The target is a bacterial YkgJ family cysteine cluster protein.

Target sequence: MQSFKDYQKLITEVDQLCYEIRQSYGKYIACKKGCAGNCCQRHINVFPVEAIAFGLALRTFPQELADRIRHMACVATSFGPCPLLEDGACLMYESRAIICRTHGYPILNEYRGQRTVGFCHKNFKNVPSISEDRLIELAPLNKRLAAINQRFTKEFDGWRPMADRFTIGEALMLDIPFH

Starting minibinder: MSERLERIESLLDQLVVLIQDIRAQGQGIGKATYDPDDPPPEPGEKRDYNVLTMPTLIERLRRVRERFIEEVKAA

Folding the sequences together gives this model.
Amino acid sequence: MQSFKDYQKLITEVDQLCYEIRQSYGKYIACKKGCAGNCCQRHINVFPVEAIAFGLALRTFPQELADRIRHMACVATSFGPCPLLEDGACLMYESRAIICRTHGYPILNEYRGQRTVGFCHKNFKNVPSISEDRLIELAPLNKRLAAINQRFTKEFDGWRPMADRFTIGEALMLDIPFH
Amino acid sequence: MSERLERIESLLDQLVVLIQDIRAQGQGIGKATYDPDDPPPEPGEKRDYNVLTMPTLIERLRRVRERFIEEVKAA
């Protein structure tokens, strides 16, 4: 499917952008595997295309680990930490959704002409300012991801997602209708 | 009078935003913004965003308070 390949390309571009931001700020970016940061303690929702990506990735895991992940997803609540969090690290770190990859980084949001930057509080400690050249622009990113997802749901004939968004736990429990 | 009401409404909007930024600090969400006292950027102009800390937020609250007092005294 071309839309899923476009999603994979977006992941690659987001990872490259995050890498460039890390290079610019060095020690002031704490985001890494094992951080167990604020994003893992939140109820994160993902698009259908992202939920399917989780399910396909889970199929590549050893059966024992995949079964443990599904069990954690089954017992997860909307109030608890992400079911993928184990001993301070994400069990599916390399397969993270876009929001998981970007949440801690400086994200520019604009509302009624007001520009604000949000980031994980563990980042930018004792840094007085953040350069406009070193941001993730929220609106273009969301627009591109939403467009990819819209095409994905049209191209994926015979599958009708039950919701417009899923929690990580819901995504891991999805019954994917193809091999 | 109409202009004064608009200034007061703007100050109240600023207060709401400052309260939301203080809440973000408690939720582990860092914020950075332009200084509201700086002139708006020219089209295409790039500026650094000031990282908000509790001292910074307290100072901005003090400025909003002072401006409310000035509006009351001008009446």

Every structure and binding outcome here is a computational prediction, not a measurement.

Each trial alters the parent, the best design so far, beginning with the starting minibinder. Its strand residue A32 pairs backbones with target V117, its loop residue K46 touches target E132 and forms a salt bridge with D133, and its E45 and D48 only graze the target. Do A to M at position 32, E to R at 45, K to R at 46 and D to L at 48 impair predicted binding?

Yes, severely: no reliable complex emerges. Replacing neighboring acids may upset the loop, but no single substitution can be blamed.

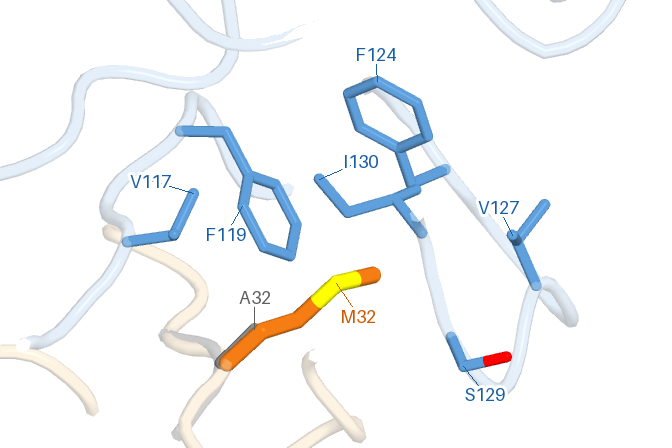
A to M at position 32 near target V117 and F119, with old side chains gray, new ones orange and target residues blue. Throughout, dashed lines are the polar contacts of just the one model drawn; the text follows the consensus of the predictions, so the two can differ.

Binder K46 pairs with target D133, and the backbone of binder R47 hydrogen-bonds to target E132. Would a variant with K to A at position 46 and R to M at 47 be predicted to bind less well than the parent?

Yes, far less well, with no dependable placement on the target. Removing positive charge beside an acidic patch is a plausible cause.

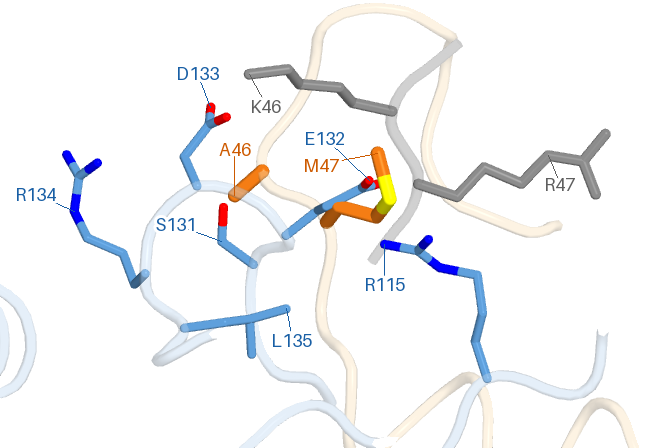
K to A at position 46 and R to M at 47, overlaid on the parent's pose near target E132 and D133.

On the binder's second strand, D48 skims target S129 through E132. Binder Y49 packs against target L108, R115, V117, E132 and L135, hydrogen-bonds to R115 and pairs backbones with I130. Could you tell me whether D to V at position 48 and Y to M at 49 improve predicted affinity?

No, it holds steady, and the parent stays. M49 keeps the backbone pairing and packs on target V117, I130 and E132, but loses the other contacts. Binder V51 leaves target F119, while the first helix gains packing on target Y111 and R112, which may compensate.

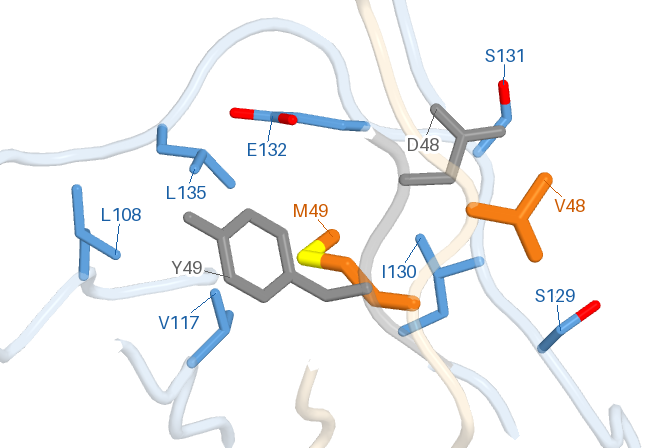
Y to M at position 49 and D to V at 48 near target L108, V117 and I130.

In the binder's loops, G28 hydrogen-bonds through its backbone to target N38 and H121, E45 grazes target E132, and R47 bonds to it. Binder V51 rests on target F119 and P128 through I130. Are G to D at position 28, E to P at 45, R to Y at 47 and V to L at 51 expected to increase affinity?

No, a large decrease is expected, and the docking becomes uncertain. Glycine permits backbone angles that other residues resist, so position 28 is one suspect among several.

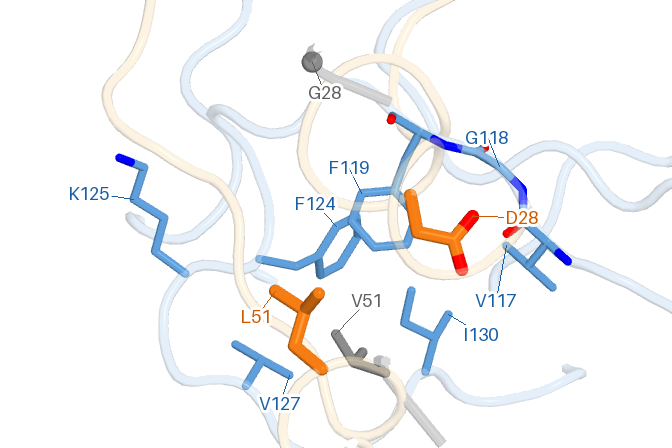
V to L at position 51 and G to D at 28, overlaid on the parent's pose near target F119, F124 and V127.

On the binder's first strand, I29 touches target R42, G30 pairs backbones with target F119, and K31 brushes target V117 through F119. Binder K46 supplies the salt bridge. Is a variant with I to G at position 29, G to A at 30, K to E at 31 and K to Q at 46 a predicted improvement or a regression?

A large regression, without a credible bound arrangement. A floppier strand, the missing salt bridge or both could be responsible.

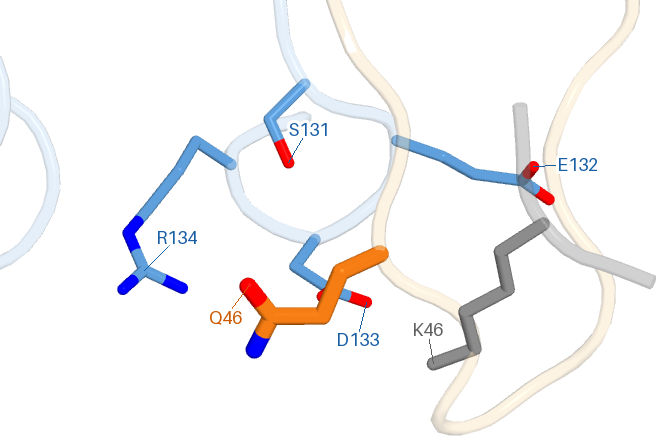
K to Q at position 46, overlaid on the parent's pose near target E132 and D133.

Binder T33 lies against target T116 on the first strand, and binder R47 makes its backbone bond to target E132. Do T to V at position 33 and R to D at 47 impair modelled binding?

Yes, greatly, and the binder finds no convincing position. Valine is about the size of threonine, whereas aspartate reverses a charge near target E132 and D133. Repulsion is the likelier explanation, though it is not tested alone.

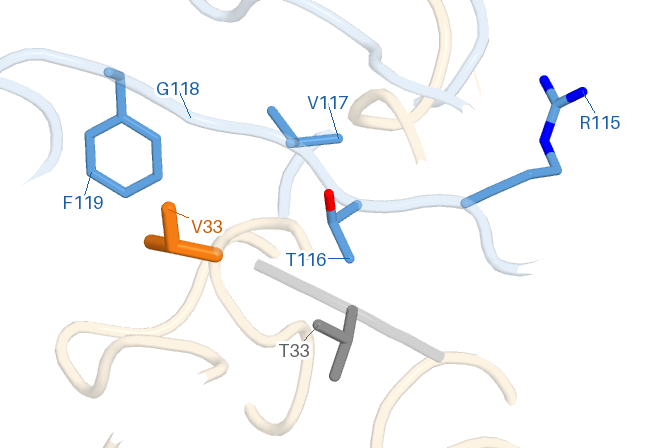
T to V at position 33, overlaid on the parent's pose near target R115, T116 and V117.

Binder N50, on the second strand, lightly touches target P128 and S129. Binder V51 packs on both, along with F119 and I130, and pairs backbones with P128. Would N to P at position 50 and V to I at 51 give weaker predicted binding?

No, stronger, and this variant becomes the parent. I51 keeps valine's contacts and also reaches target V127, while binder K31 and T33 gain contacts with target T116 and R115, respectively. Isoleucine probably fills the hydrophobic patch better, and P50, still barely in contact, may stiffen the backbone.

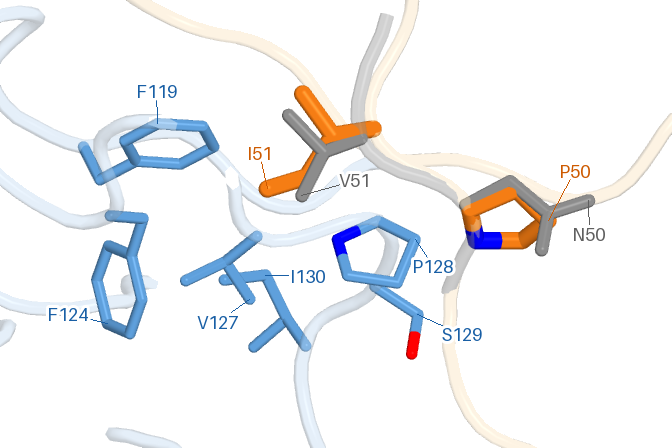
V to I at position 51 and N to P at 50 near target F119, V127 and I130.

Binder D48 and P50 flank Y49 and only skim the target between P128 and E132. Can you say whether D to N at position 48 and P to T at 50 improve computed affinity?

No, it drops. The new residues skim the same surface, and binder R47 even gains backbone pairing with target E132. The contacts do not explain the loss, though proline's rigidity or aspartate's charge may matter.

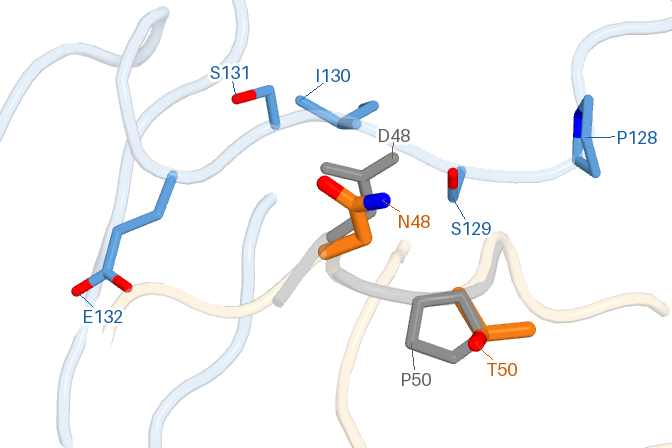
D to N at position 48 and P to T at 50 near target P128 through E132.

With those same light contacts as the baseline, are D to G at position 48 and P to Y at 50 expected to increase affinity?

No, a steep decrease is expected. G48 grazes only target I130, and Y50 gains no packing despite its size. Binder I51 loses target S129, and binder K31 loses target T116. Adding glycine while removing proline may leave the strand too flexible.

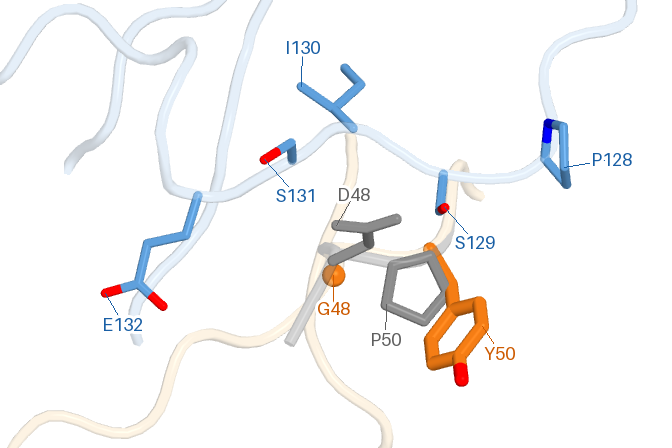
D to G at position 48 and P to Y at 50 near target P128, S129 and I130.

V16 and D21, in the binder's first helix, have no consistent contact with the target. For predicted binding, are V to I at position 16 and D to N at 21 an improvement or a regression?

An improvement, and both are carried forward. I16 packs on target Y111 and R112, while N21 just brushes target T116. Binder Q20 also meets target Y111, and binder T33 and Y34 hydrogen-bond to target Q114. The longer hydrophobic side chain plausibly helps seat the helix against the aromatic ring, although N21 may contribute.

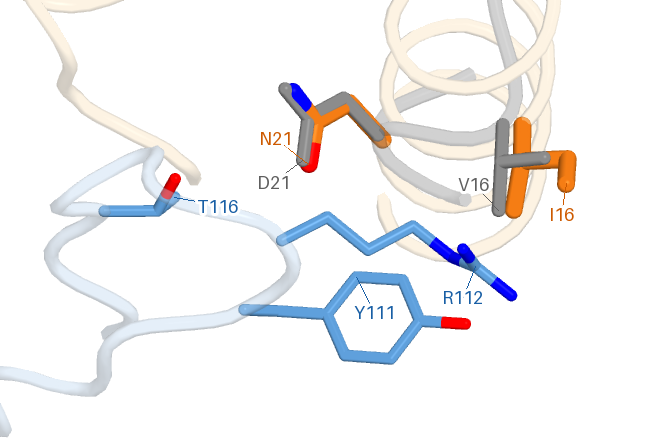
V to I at position 16 and D to N at 21 near target Y111, R112 and T116.

Binder G30 pairs backbones with target F119, and binder E45 hardly touches target E132. Do G to Q at position 30 and E to D at 45 impair predicted binding?

Yes, binding is impaired. Q30 keeps the pairing and packs on target F119 and H121, and binder I29 gains target H103 and F119; D45 remains marginal. However, binder Q20 loses target Y111 and binder Y34 loses its bond to target Q114. A side chain at position 30 may shift the binder at the expense of contacts elsewhere.

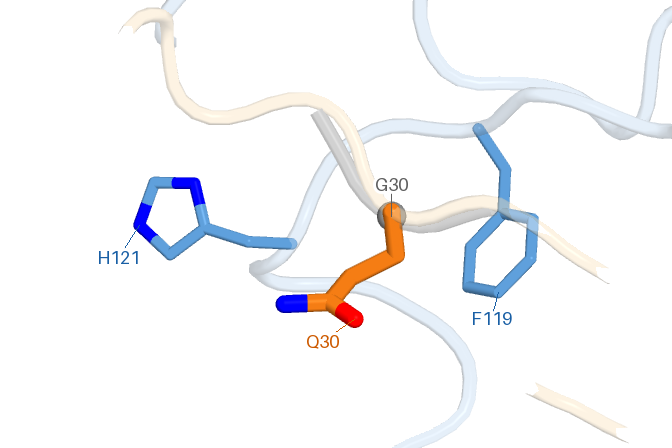
G to Q at position 30 near target F119 and H121.

The binder's helix residue D13 forms a salt bridge with target R112. The backbone of its G28 bonds to target N38 and H121, that of its Y34 bonds to target Q114, and its Y49 fills the patch around target L108 and V117. Would D to E at position 13, G to D at 28, Y to H at 34 and Y to T at 49 be predicted to bind less well?

Yes, much less well, and the complex cannot be placed with confidence. Threonine may be too short for a patch that methionine could still reach. Aspartate at 28 also appears in a collapse again, so the cause stays open.

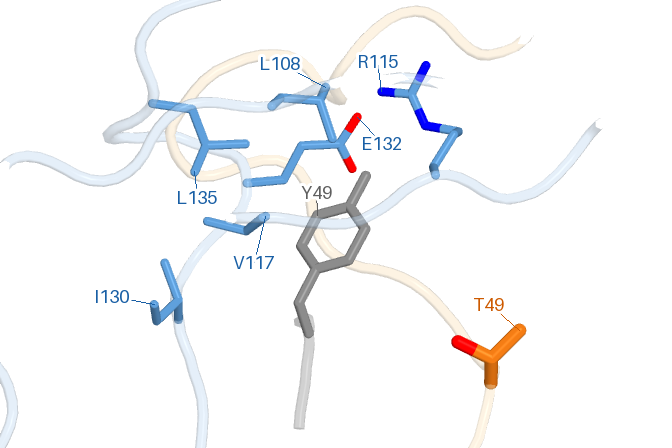
Y to T at position 49, overlaid on the parent's pose near target L108, V117 and L135.

Binder K31 and T33 both pack on target T116, and T33 hydrogen-bonds to target Q114 and the R115 backbone. The binder's helix residues L5 and P55 make no lasting target contact. Could you tell me whether L to E at position 5, K to V at 31, T to A at 33 and P to A at 55 improve predicted affinity?

Yes, and the variant takes over as parent. V31 and A33 touch the target only lightly, E5 and A55 stay clear, and binder Q20 and Y34 lose their contacts. Binder D13 gains target Y111 and Q114, and binder I29 gains target G118. The benefit may lie in the fold, since valine suits strands and alanine suits helices.

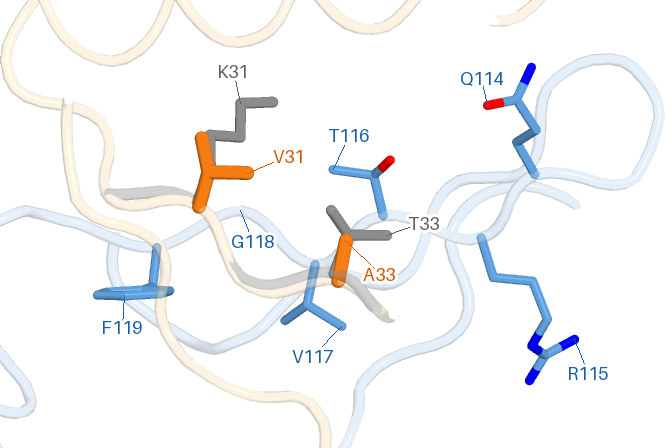
K to V at position 31 and T to A at 33 near target Q114 through F119.

Binder P40 and E42 sit in a loop away from the target. Are P to N at position 40 and E to D at 42 expected to increase affinity?

No, little change is expected, and the parent is kept. Neither new residue reaches the target, which probably explains the tolerance. Binder K46 gains packing on target E132, and binder D48 on target I130 and S131, without evident benefit.

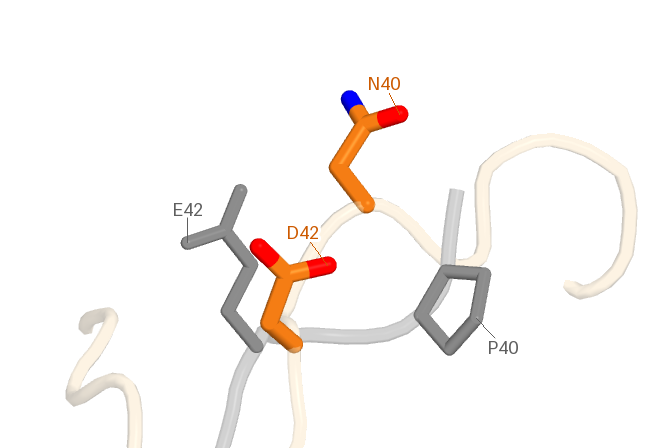
P to N at position 40 and E to D at 42, with no target residue close enough to draw.

Along the binder's first helix, D13 packs on target Y111, forms a salt bridge with R112 and bonds through its backbone to Q114. Binder V17 packs on target Y111 and Q114, binder Q14 grazes target Q114, and binder Q27 grazes target N38 and R42. Are D to A at position 13, Q to H at 14, V to L at 17 and Q to D at 27 a predicted improvement or a regression?

A large regression. A13 retains only packing on target R112, L17 loses target Y111, and H14 drifts out of contact. New backbone bonds from binder D27 and G28 to target R42 and N38 do not make up for it. Losing the salt bridge and aromatic packing probably loosens the helix.

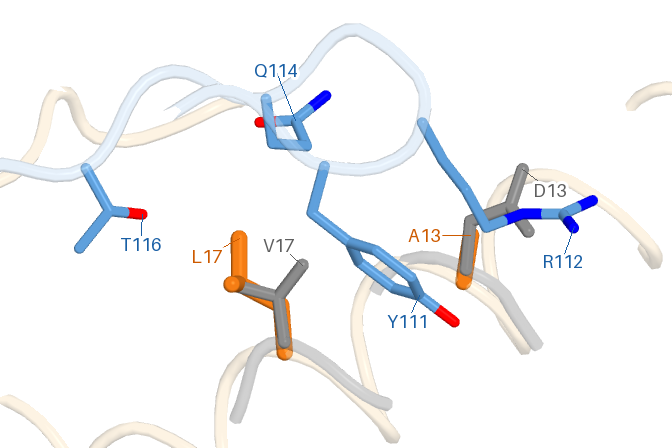
D to A at position 13 and V to L at 17 near target Y111, R112 and Q114.

In the same helix, binder E9 just reaches target R112, and binder R23 has no stable target contact. Do E to I at position 9 and R to E at 23 impair predicted binding?

Yes, they do. Neither new residue holds a target contact, though binder Q14 now packs on target Q114. Weaker attraction to target R112 is possible, but the contacts offer no clear explanation.

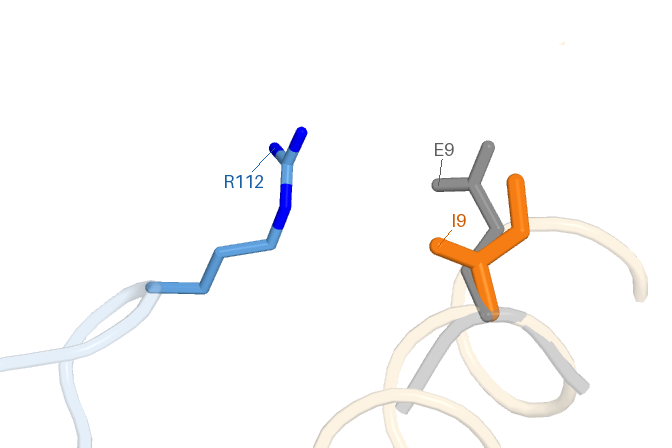
E to I at position 9 near target R112.

The best design comes from trial 13 and is predicted to bind far better than the start, with a confidently modelled interface. It carries E5, I16, N21, V31, A33, P50, I51 and A55.

Final sequence: MSEREERIESLLDQLIVLIQNIRAQGQGIGVAAYDPDDPPPEPGEKRDYPILTMATLIERLRRVRERFIEEVKAA

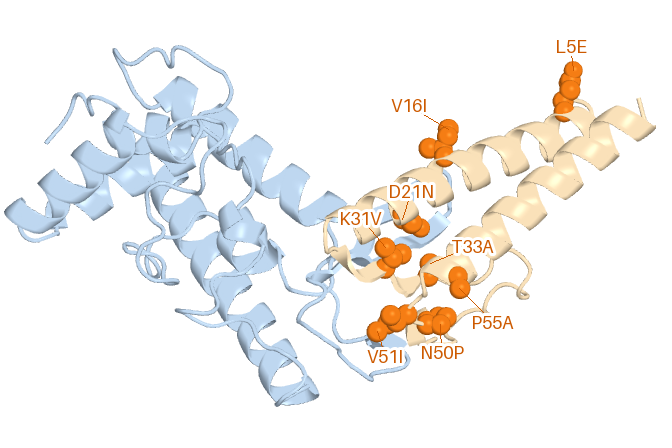
The final complex, with the target pale blue, the binder pale orange and side chains that differ from the start as orange spheres.

The predictions favor a binder that pairs backbones with the target: binder G28, G30 and A32 with target H121, F119 and V117, and binder Y49 and I51 with target I130 and P128. They favor a large hydrophobic side chain at 49, isoleucine at 51 against target F119 and V127, and branched hydrophobic residues at 16 and 17 against target Y111. Charges are best kept complementary, with binder D13 facing target R112 and binder K46 and R47 near target E132 and D133.

The predictions argue against replacing the glycines at 28 and 30, removing those charges, shrinking position 49 to threonine or giving up D48 and P50 together. Because substitutions always come in groups here, each preference is an inference.